Q: An asparagine at the end of a helix sits within this site, on a PIN domain-containing protein from a Candidatus Lokiarchaeota archaeon.

The target is: MIILDISSAIHILNGNESLKNVIDKFGADKFGITSPTIFELYHGIYKLRYLKRKIPELNFENLLEDLEDFIKQLHVFSLNERAANLGAKIHMELKGKRQEIDVFDCLIAAIIITNGFKQIITRNQKHFEKIKELVLYTF

The starting antibody Fv is: VH: QVQLQQSGDDLVKPGASVKLSCKASGYTSTKYFIDWIKQRPGQGLEWIGRISNDGSLIYYNEIFKGKATLTVDISSSTAYIQLSSLSSEDSAVYFCARPASGGGGLAYWGQGTSVTVSS VL: DIQMTQSPASLSASVGETVTITCRTSGDDNIELAWYQQKQGKSPQLLVYNDHNLADGVPSRFSGSGSVTQYTLKISSLQPEDFGNYYCQHTYFQLWTFGGGTKVEIK

Co-folded model of the target and the binder:
């Protein structure tokens, strides 16, 4: 199981890469996404609708369709109590070492670890390199 | 080798329509976007919109909604832009471009097509 | 709207100088940024993509940096072939926006 983080998923949803090409590059292994990443993806699309300039209705409909199709191709892993506890621990341990990373990145790492996985595809290697339980890939 | 070959320059009358083409070759990815960019003489770049090579996804800059229509002919790997109700402000060079597979930004650009709207 | 301001609009520099060009946005961590060079009468060429990555064949004297609200293109030790126009461009959920451009002229 290889998990896409916020940065790798955003890169695909921005139109700079396709999920099919990522799957082809890393082989036929199972690919997953976490609920904090899903939140950030929907949040970005709804920001265009409700806070930024009014985008064409066709663009908004196509963005939602593209996101739904993207998620359907992935295994979804949700934030639970064990992952929330571990994510808070990771965040505070790194902050205590002056190596703080974003809260959502800590939650993503915690979801991966508590599900017994270790492989992450990220474009923010500097953020995750401080979490020794993870094996980092990029594209 | 990826190449984008655009149609020839065009001189058109106000109020007419024009349809420009961009033929893609040498690309091995099964899905990609073709982007269209406008540049008026002596001015900067303005993104018009993009279309997937299978026509399933289309995104427009709001400014060009109703002005530009993007289409694709899958069998010939050719993207089209139709510009309607032409005025002097539509006189520009129109580029097609596309991202590299596995990368970001617009890595491949056509040579540009100059559209001149004569009075 | 996500606003983008590119500065300066023009600059003059000598061969061997180091220059920086800035793009400022209204701010979002989900923005991805690219830089392009355009010489007079030519198509734009990609220099930097994904904020920091050099495109193939681009000399190492070019570098991109920044995040969120401010991004810079740095050109170390300007060469005669580096004079021309430069554009930033950001991507946000299939929306692509170019900056106003920066003309780099020989001093």
């Amino acid at each position: 199981m290889i998990i896409l983080d916020i940065s790798s998923a955003i890169h695909i949803l921005n139109g700079n890469e396709s999920l099919k090409n990522v799957i082809d590059k890393f082989g036929a292994d199972k690919f997953g996404i976490t609920s904090p990443t899903i939140f950030e993806l929907y949040h970005g699309i709804y920001k265009l609708r409700y806070l930024k300039r009014k985008i064409p209705e066709l663009n908004f409909e196509n963005l939602l369709e593209d996101l739904e199709d993207f998620i359907k191709q992935l295994h979804v892993f949700s934030l639970n109590e064990r992952a929330a506890n571990l994510g808070a621990k990771i965040h505070m341990e790194l902050k205590g070492k002056r190596q703080e990373i974003d809260v959502f990145d800590c939650l993503i790492a915690a979801i991966i670890i508590t599900n017994g996985f270790k492989q992450i595809i990220t474009r923010n290697q500097k953020h995750f390199e401080k979490i020794k339980e993870l094996v980092l890939y990029t594209f | 080798q990826v190449q984008l070959q655009q149609s020839g320059d065009d001189l058109v009358k106000p109020g007419a329509s024009v349809k420009l083409s961009c033929k893609a070759s040498g690309y091995t990815s099964t899905k990609y976007f073709i982007d269209w960019i406008k540049q008026r003489p002596g001015q900067g770049l303005e993104w018009i919109g993009r279309i997937s090579n299978d026509g399933s996804l289309i995104y427009y800059n709001e400014i060009f909604k109703g002005k530009a229509t993007l289409t694709v002919d899958i069998s010939s790997s050719t993207a089209y832009i139709q510009l309607s109700s032409l005025s002097s402000e539509d006189s520009a060079v129109y580029f097609c471009a596309r991202p590299a597979s596995g990368g970001g930004g617009l890595a491949y650009w056509g040579q540009g097509t100059s559209v001149t709207v004569s009075s | 709207d996500i606003q983008m301001t590119q500065s300066p609009a023009s600059l003059s520099a000598s061969v061997g100088e180091t220059v920086t060009i800035t793009c400022r946005t209204s701010g979002d961590d989900n923005i991805e940024l690219a830089w392009y060079q355009q010489k007079q009468g030519k198509s734009p060429q990609l220099l930097v993509y994904n904020d920091h990555n050099l495109a193939d064949g681009v000399p190492s004297r070019f570098s991109g940096s920044g995040s969120v609200t401010q991004y810079t293109l740095k050109i170390s030790s300007l060469q005669p072939e580096d004079f021309g126009n430069y554009y930033c461009q950001h991507t946000y959920f299939q929306l692509w926006t170019f900056g106003g451009g920066t003309k780099v002229e020989i001093k």

How is binding judged?

A: All structures and binding outcomes here are computed, not measured. Numbering is sequential along each chain, and the template is the best design so far.

Q: Heavy-chain L57 rests on target N62 and D66, light-chain Y92 on target L48. Does L57→I/Y92→N improve predicted affinity?

A: No, it drops sharply, and no reliable pose emerges. Losing the ring against a leucine may hurt, but either mutation could be responsible.

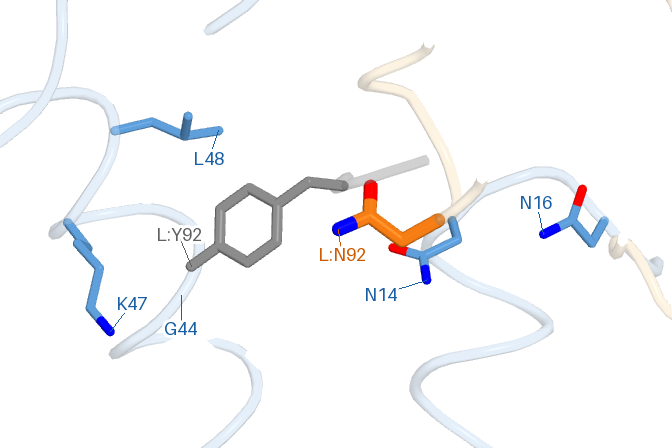
Light-chain Y92→N laid onto the template's pose near target L48, with old side chains gray, new ones orange and target residues blue. The close-ups each come from a single predicted structure, whose polar contacts are dashed; the text goes by what most predictions agree on, which may be fewer bonds.

Q: Light-chain E32 hydrogen-bonds to target H11, N14 and N16 and pairs with R123. Tighter or looser predicted binding after E32→Y?

A: Tighter, so this becomes the template. The tyrosine lies against target H11, N14 and N16. Broad ring contact apparently outweighs the lost polar bonds.

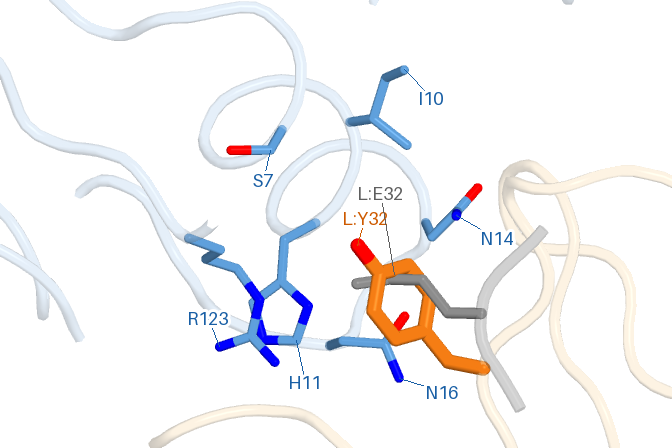
Light-chain E32→Y with target H11, N14, N16 and R123.

Q: Light-chain T91 touches target N14, while light-chain F93 contacts target L13, G44, I45 and L63 and bonds to N14 through its backbone. What is predicted for T91→S/F93→L?

A: Decline. The serine only grazes target N14 and N16, while the leucine keeps the backbone bond and meets G44, I45 and L48. Looser packing may contribute.

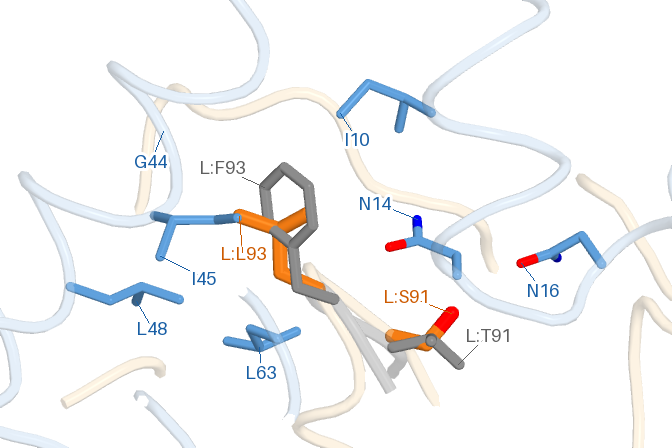
Light-chain T91→S/F93→L with target N14, G44, I45 and L48.

Q: Heavy-chain I58 touches target L58 and bonds to N62 through its backbone. Light-chain Y32 covers target H11, N14 and N16. Does I58→V/Y32→R gain or lose predicted affinity?

A: It loses heavily, with no dependable pose. An arginine near target R123 might be repelled, though the valine's part is unknown.

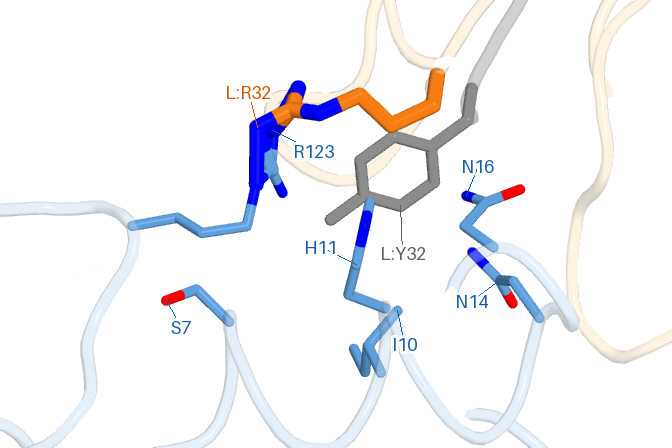
Light-chain Y32→R with target H11, N14, N16 and R123.

Q: Heavy-chain L57 still rests on target N62 and D66, and light-chain W96 has no lasting target contact. Is L57→R/W96→F expected to improve or spoil binding?

A: To improve it, and both are kept. The arginine forms salt bridges with target E65, D66 and D69, while the phenylalanine stays off the target. Matching that acidic patch is the likely reason, although neither mutation appears alone.

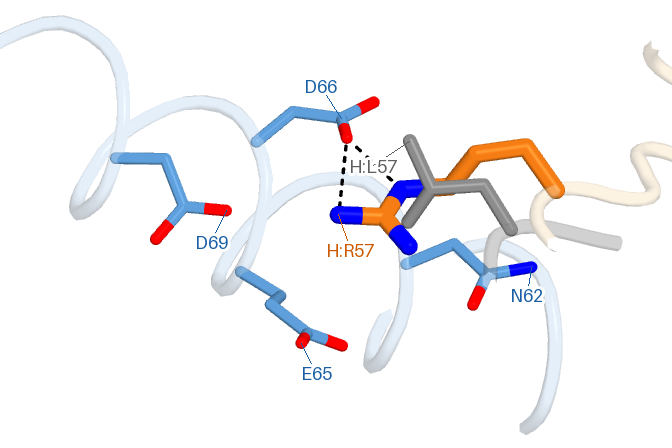
Heavy-chain L57→R with target N62, E65, D66 and D69.

Q: Heavy-chain G102 brushes target N16 and E17, and light-chain L95 leans on target L48. Does G102→A/L95→I raise predicted affinity?

A: No, it falls steeply. The alanine skims target E17 and N21, the isoleucine skims N59, and heavy-chain E62 loses its salt bridge to target R53. The loops may be shifting.

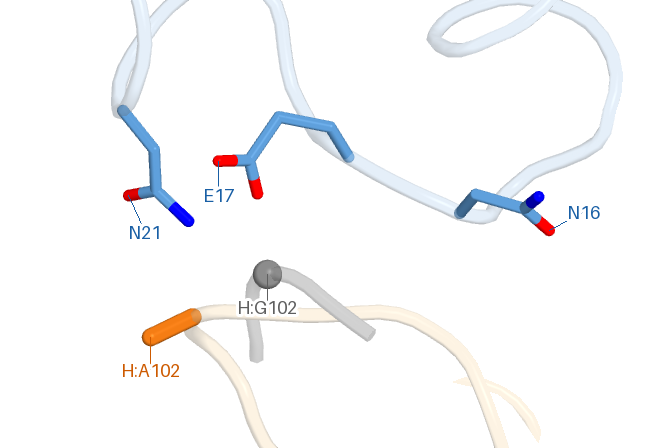
Heavy-chain G102→A with target N16, E17 and N21.

Q: Light-chain Q94 bonds to the backbone of target L13 and touches N14 and L63, while light-chain L95 meets target L48. Tighter or looser in the model after Q94→Y/L95→F?

A: Much looser. The tyrosine preserves those contacts, the phenylalanine moves to target I55, and heavy-chain E62 leaves target R53. The added bulk may displace neighbours.

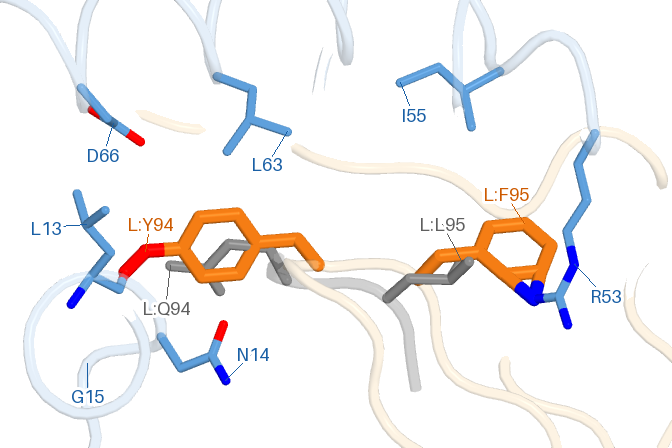
Light-chain Q94→Y/L95→F with target L13, N14, I55 and L63.

Q: Heavy-chain R50 just reaches target N14, and the backbone of light-chain I31 bonds to target R123. A verdict on the predicted effect of R50→S/I31→F?

A: Decline, and a large one. The serine is out of contact, and the phenylalanine meets target I10 without the R123 bond. That lost bond may matter, but the causes cannot be separated.

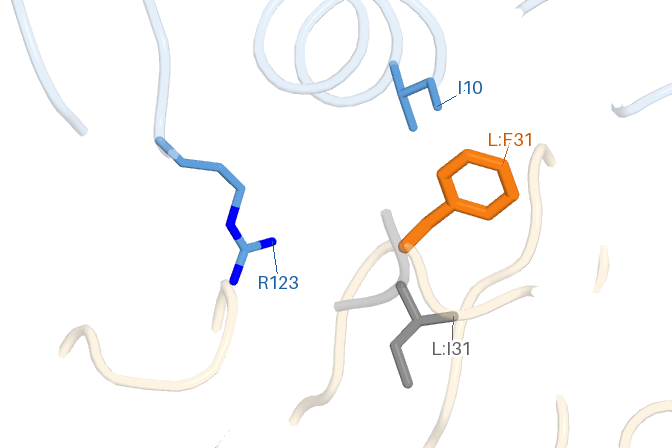
Light-chain I31→F with target I10 and R123.

Q: Light-chain T91 sits against target N14. Does T91→S alone gain or lose predicted affinity?

A: It loses. The serine hardly reaches target N14 and N16, suggesting that threonine's methyl helps the fit in this template. This mutation could also account for the earlier decline alongside light-chain F93→L.

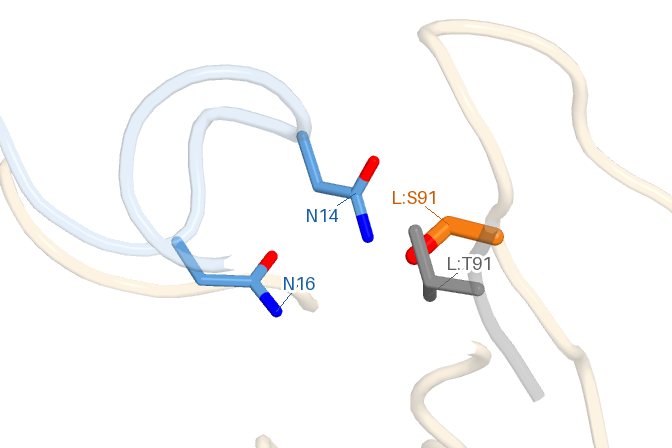
Light-chain T91→S with target N14 and N16.

Q: Light-chain I31 bonds to target R123, and light-chain F93 fills a pocket of target I10, L13, L41, G44, I45, L48 and L63. Should I31→G/F93→L improve or spoil modelled binding?

A: It improves it, and both carry forward. The leucine covers most of the pocket and keeps the backbone bond to target N14. The glycine retains the bond to target R123, and light-chain N30 adds another. Flexibility may help the loop settle, though credit belongs to the pair.

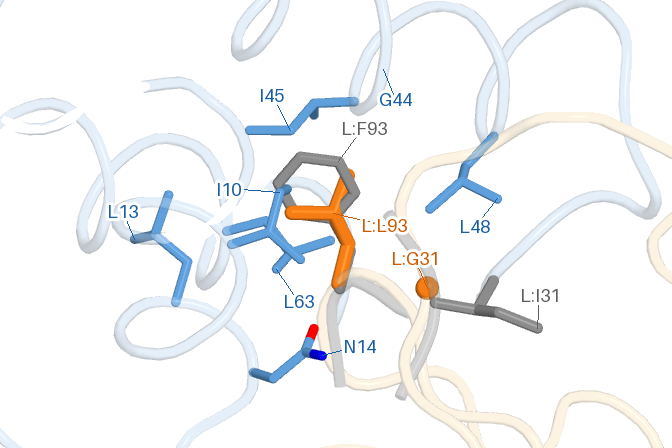
Light-chain I31→G/F93→L with target I10, G44, I45, L48 and L63.

Q: Heavy-chain Y59 lies across target N59, N62 and L63 and hydrogen-bonds to D66. Does Y59→H improve predicted affinity?

A: No, it drops greatly. Histidine keeps target N59 and L63 but misses N62 and D66, and heavy-chain R57 loses target D69. The shorter ring probably cannot span this helix face.

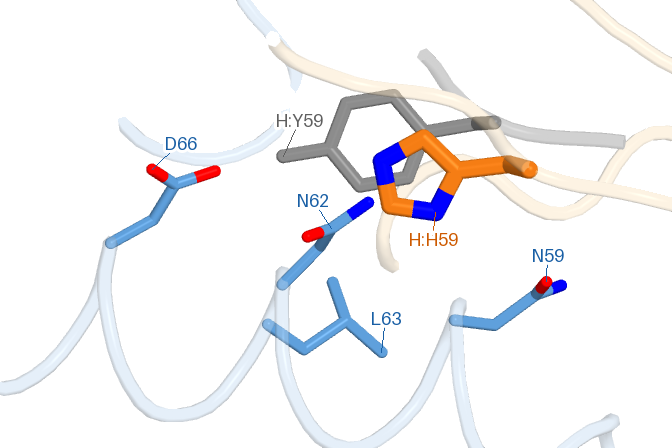
Heavy-chain Y59→H with target N59, N62, L63 and D66.

Q: Light-chain L93 occupies the target's hydrophobic pocket, its backbone bonded to target N14. Tighter or looser predicted binding after L93→P?

A: Far looser, with no trustworthy pose. Proline lacks a backbone NH and restricts the loop, which could disrupt both bond and packing.

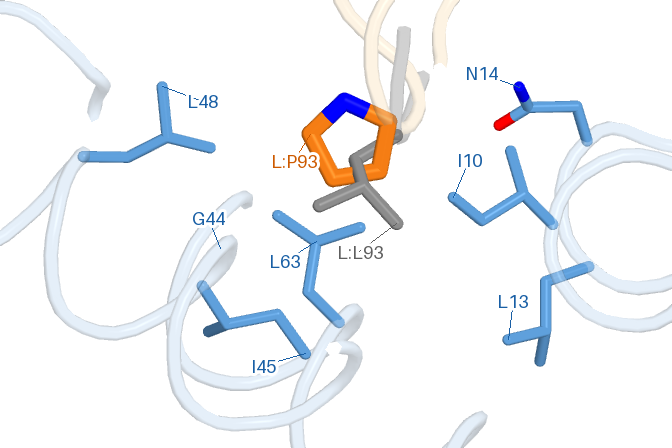
Light-chain L93→P with target N14, I45 and L48.

Q: Heavy-chain R57 pairs with target E65, D66 and D69, and heavy-chain Y59 contacts target N59, N62, L63 and D66. The prediction for R57→L/Y59→G?

A: Decline, a severe one, leaving the pose unresolved. Removing both charge and ring presumably strips away the grip on this helix.

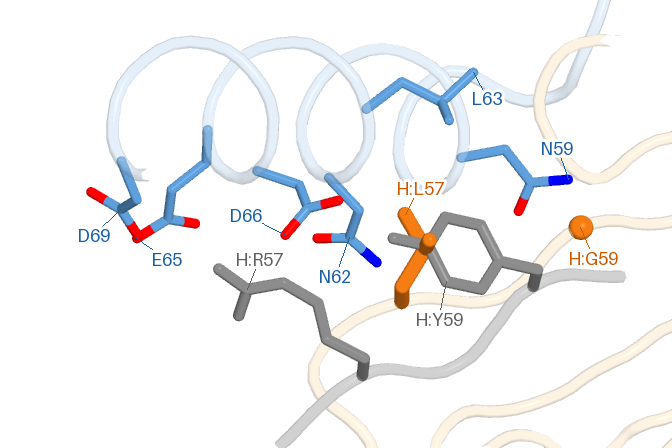
Heavy-chain R57→L/Y59→G with target N62, E65, D66 and D69.

Q: Light-chain Y32 now bonds to the backbone of target S7 and touches I10, H11, R123 and F139. Light-chain T91 touches and bonds to target N14. Does Y32→H/T91→D gain or lose predicted affinity?

A: It loses. Histidine bonds to target H11 and touches N16 and R123, while aspartate only brushes N14 and N16. Light-chain N30 and G31 release target R123. A smaller ring or a poorly paired charge could be responsible.

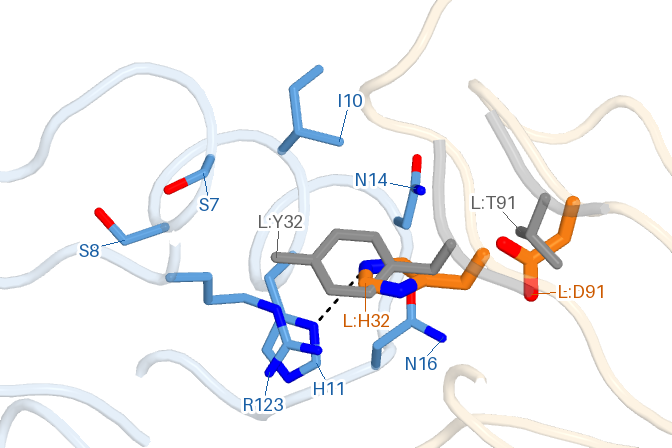
Light-chain Y32→H/T91→D with target H11, N14, N16 and R123.

Q: Light-chain L93 nestles among target I10, G44, I45, L48 and L63. Is L93→I expected to improve or spoil binding?

A: To spoil it badly. The backbone bond to target N14 survives, but of the pocket contacts only L63 remains. Branching next to the backbone probably keeps isoleucine from reaching in as leucine and phenylalanine do.

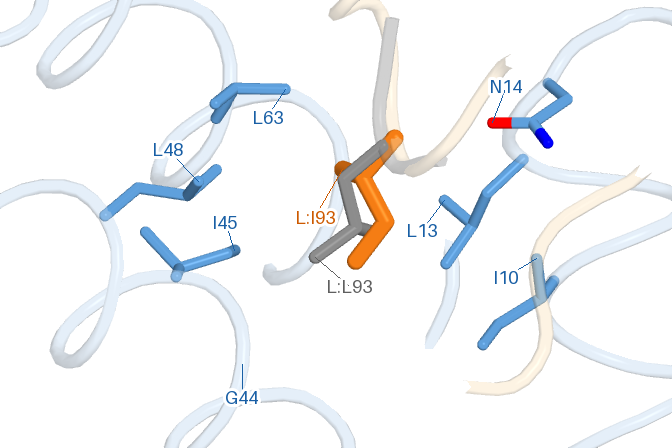
Light-chain L93→I with target I10, G44, I45, L48 and L63.

Q: Heavy-chain G103 bonds backbone to backbone with target N16, and light-chain T91 holds target N14. Does G103→M/T91→S improve predicted affinity?

A: Yes, and both are kept. The methionine scarcely meets target N16, but the serine hydrogen-bonds to N14. Heavy-chain S101 gains a bond to target E17, and light-chain Y32 one to target H11. Since the serine alone fared worse earlier, its value seems to depend on its surroundings.

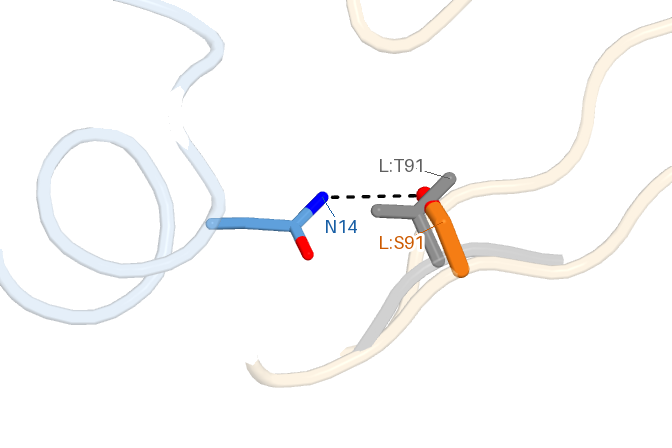
Light-chain T91→S with target N14.

Q: Which design is best overall?

A: This last one, predicted to bind far better than the start, with a confidently modelled interface. It carries heavy-chain L57→R/G103→M and light-chain I31→G/E32→Y/T91→S/F93→L/W96→F.

Its sequence is: VH: QVQLQQSGDDLVKPGASVKLSCKASGYTSTKYFIDWIKQRPGQGLEWIGRISNDGSRIYYNEIFKGKATLTVDISSSTAYIQLSSLSSEDSAVYFCARPASGMGGLAYWGQGTSVTVSS VL: DIQMTQSPASLSASVGETVTITCRTSGDDNGYLAWYQQKQGKSPQLLVYNDHNLADGVPSRFSGSGSVTQYTLKISSLQPEDFGNYYCQHSYLQLFTFGGGTKVEIK

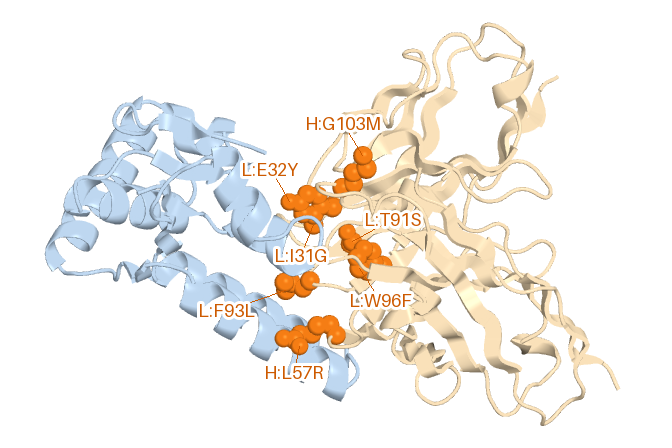
The final complex, target pale blue and binder pale orange, with side chains that differ from the start as orange spheres.

Q: What does this target want from a binder?

A: The predictions favor hydrogen bonds around target N14, from heavy-chain 50 and light-chain 91, 93 and 94. The hydrophobic pocket beside it takes leucine or phenylalanine at light-chain 93, but not isoleucine or proline. Tyrosine suits light-chain 32 against target H11, and the best design has glycine at light-chain 31, its backbone bonded to target R123. The target's acidic helix favors arginine at heavy-chain 57 and tyrosine's full reach at heavy-chain 59. Shrinking heavy-chain 59 is best avoided, as is adding aromatic rings at light-chain 94 and 95 together.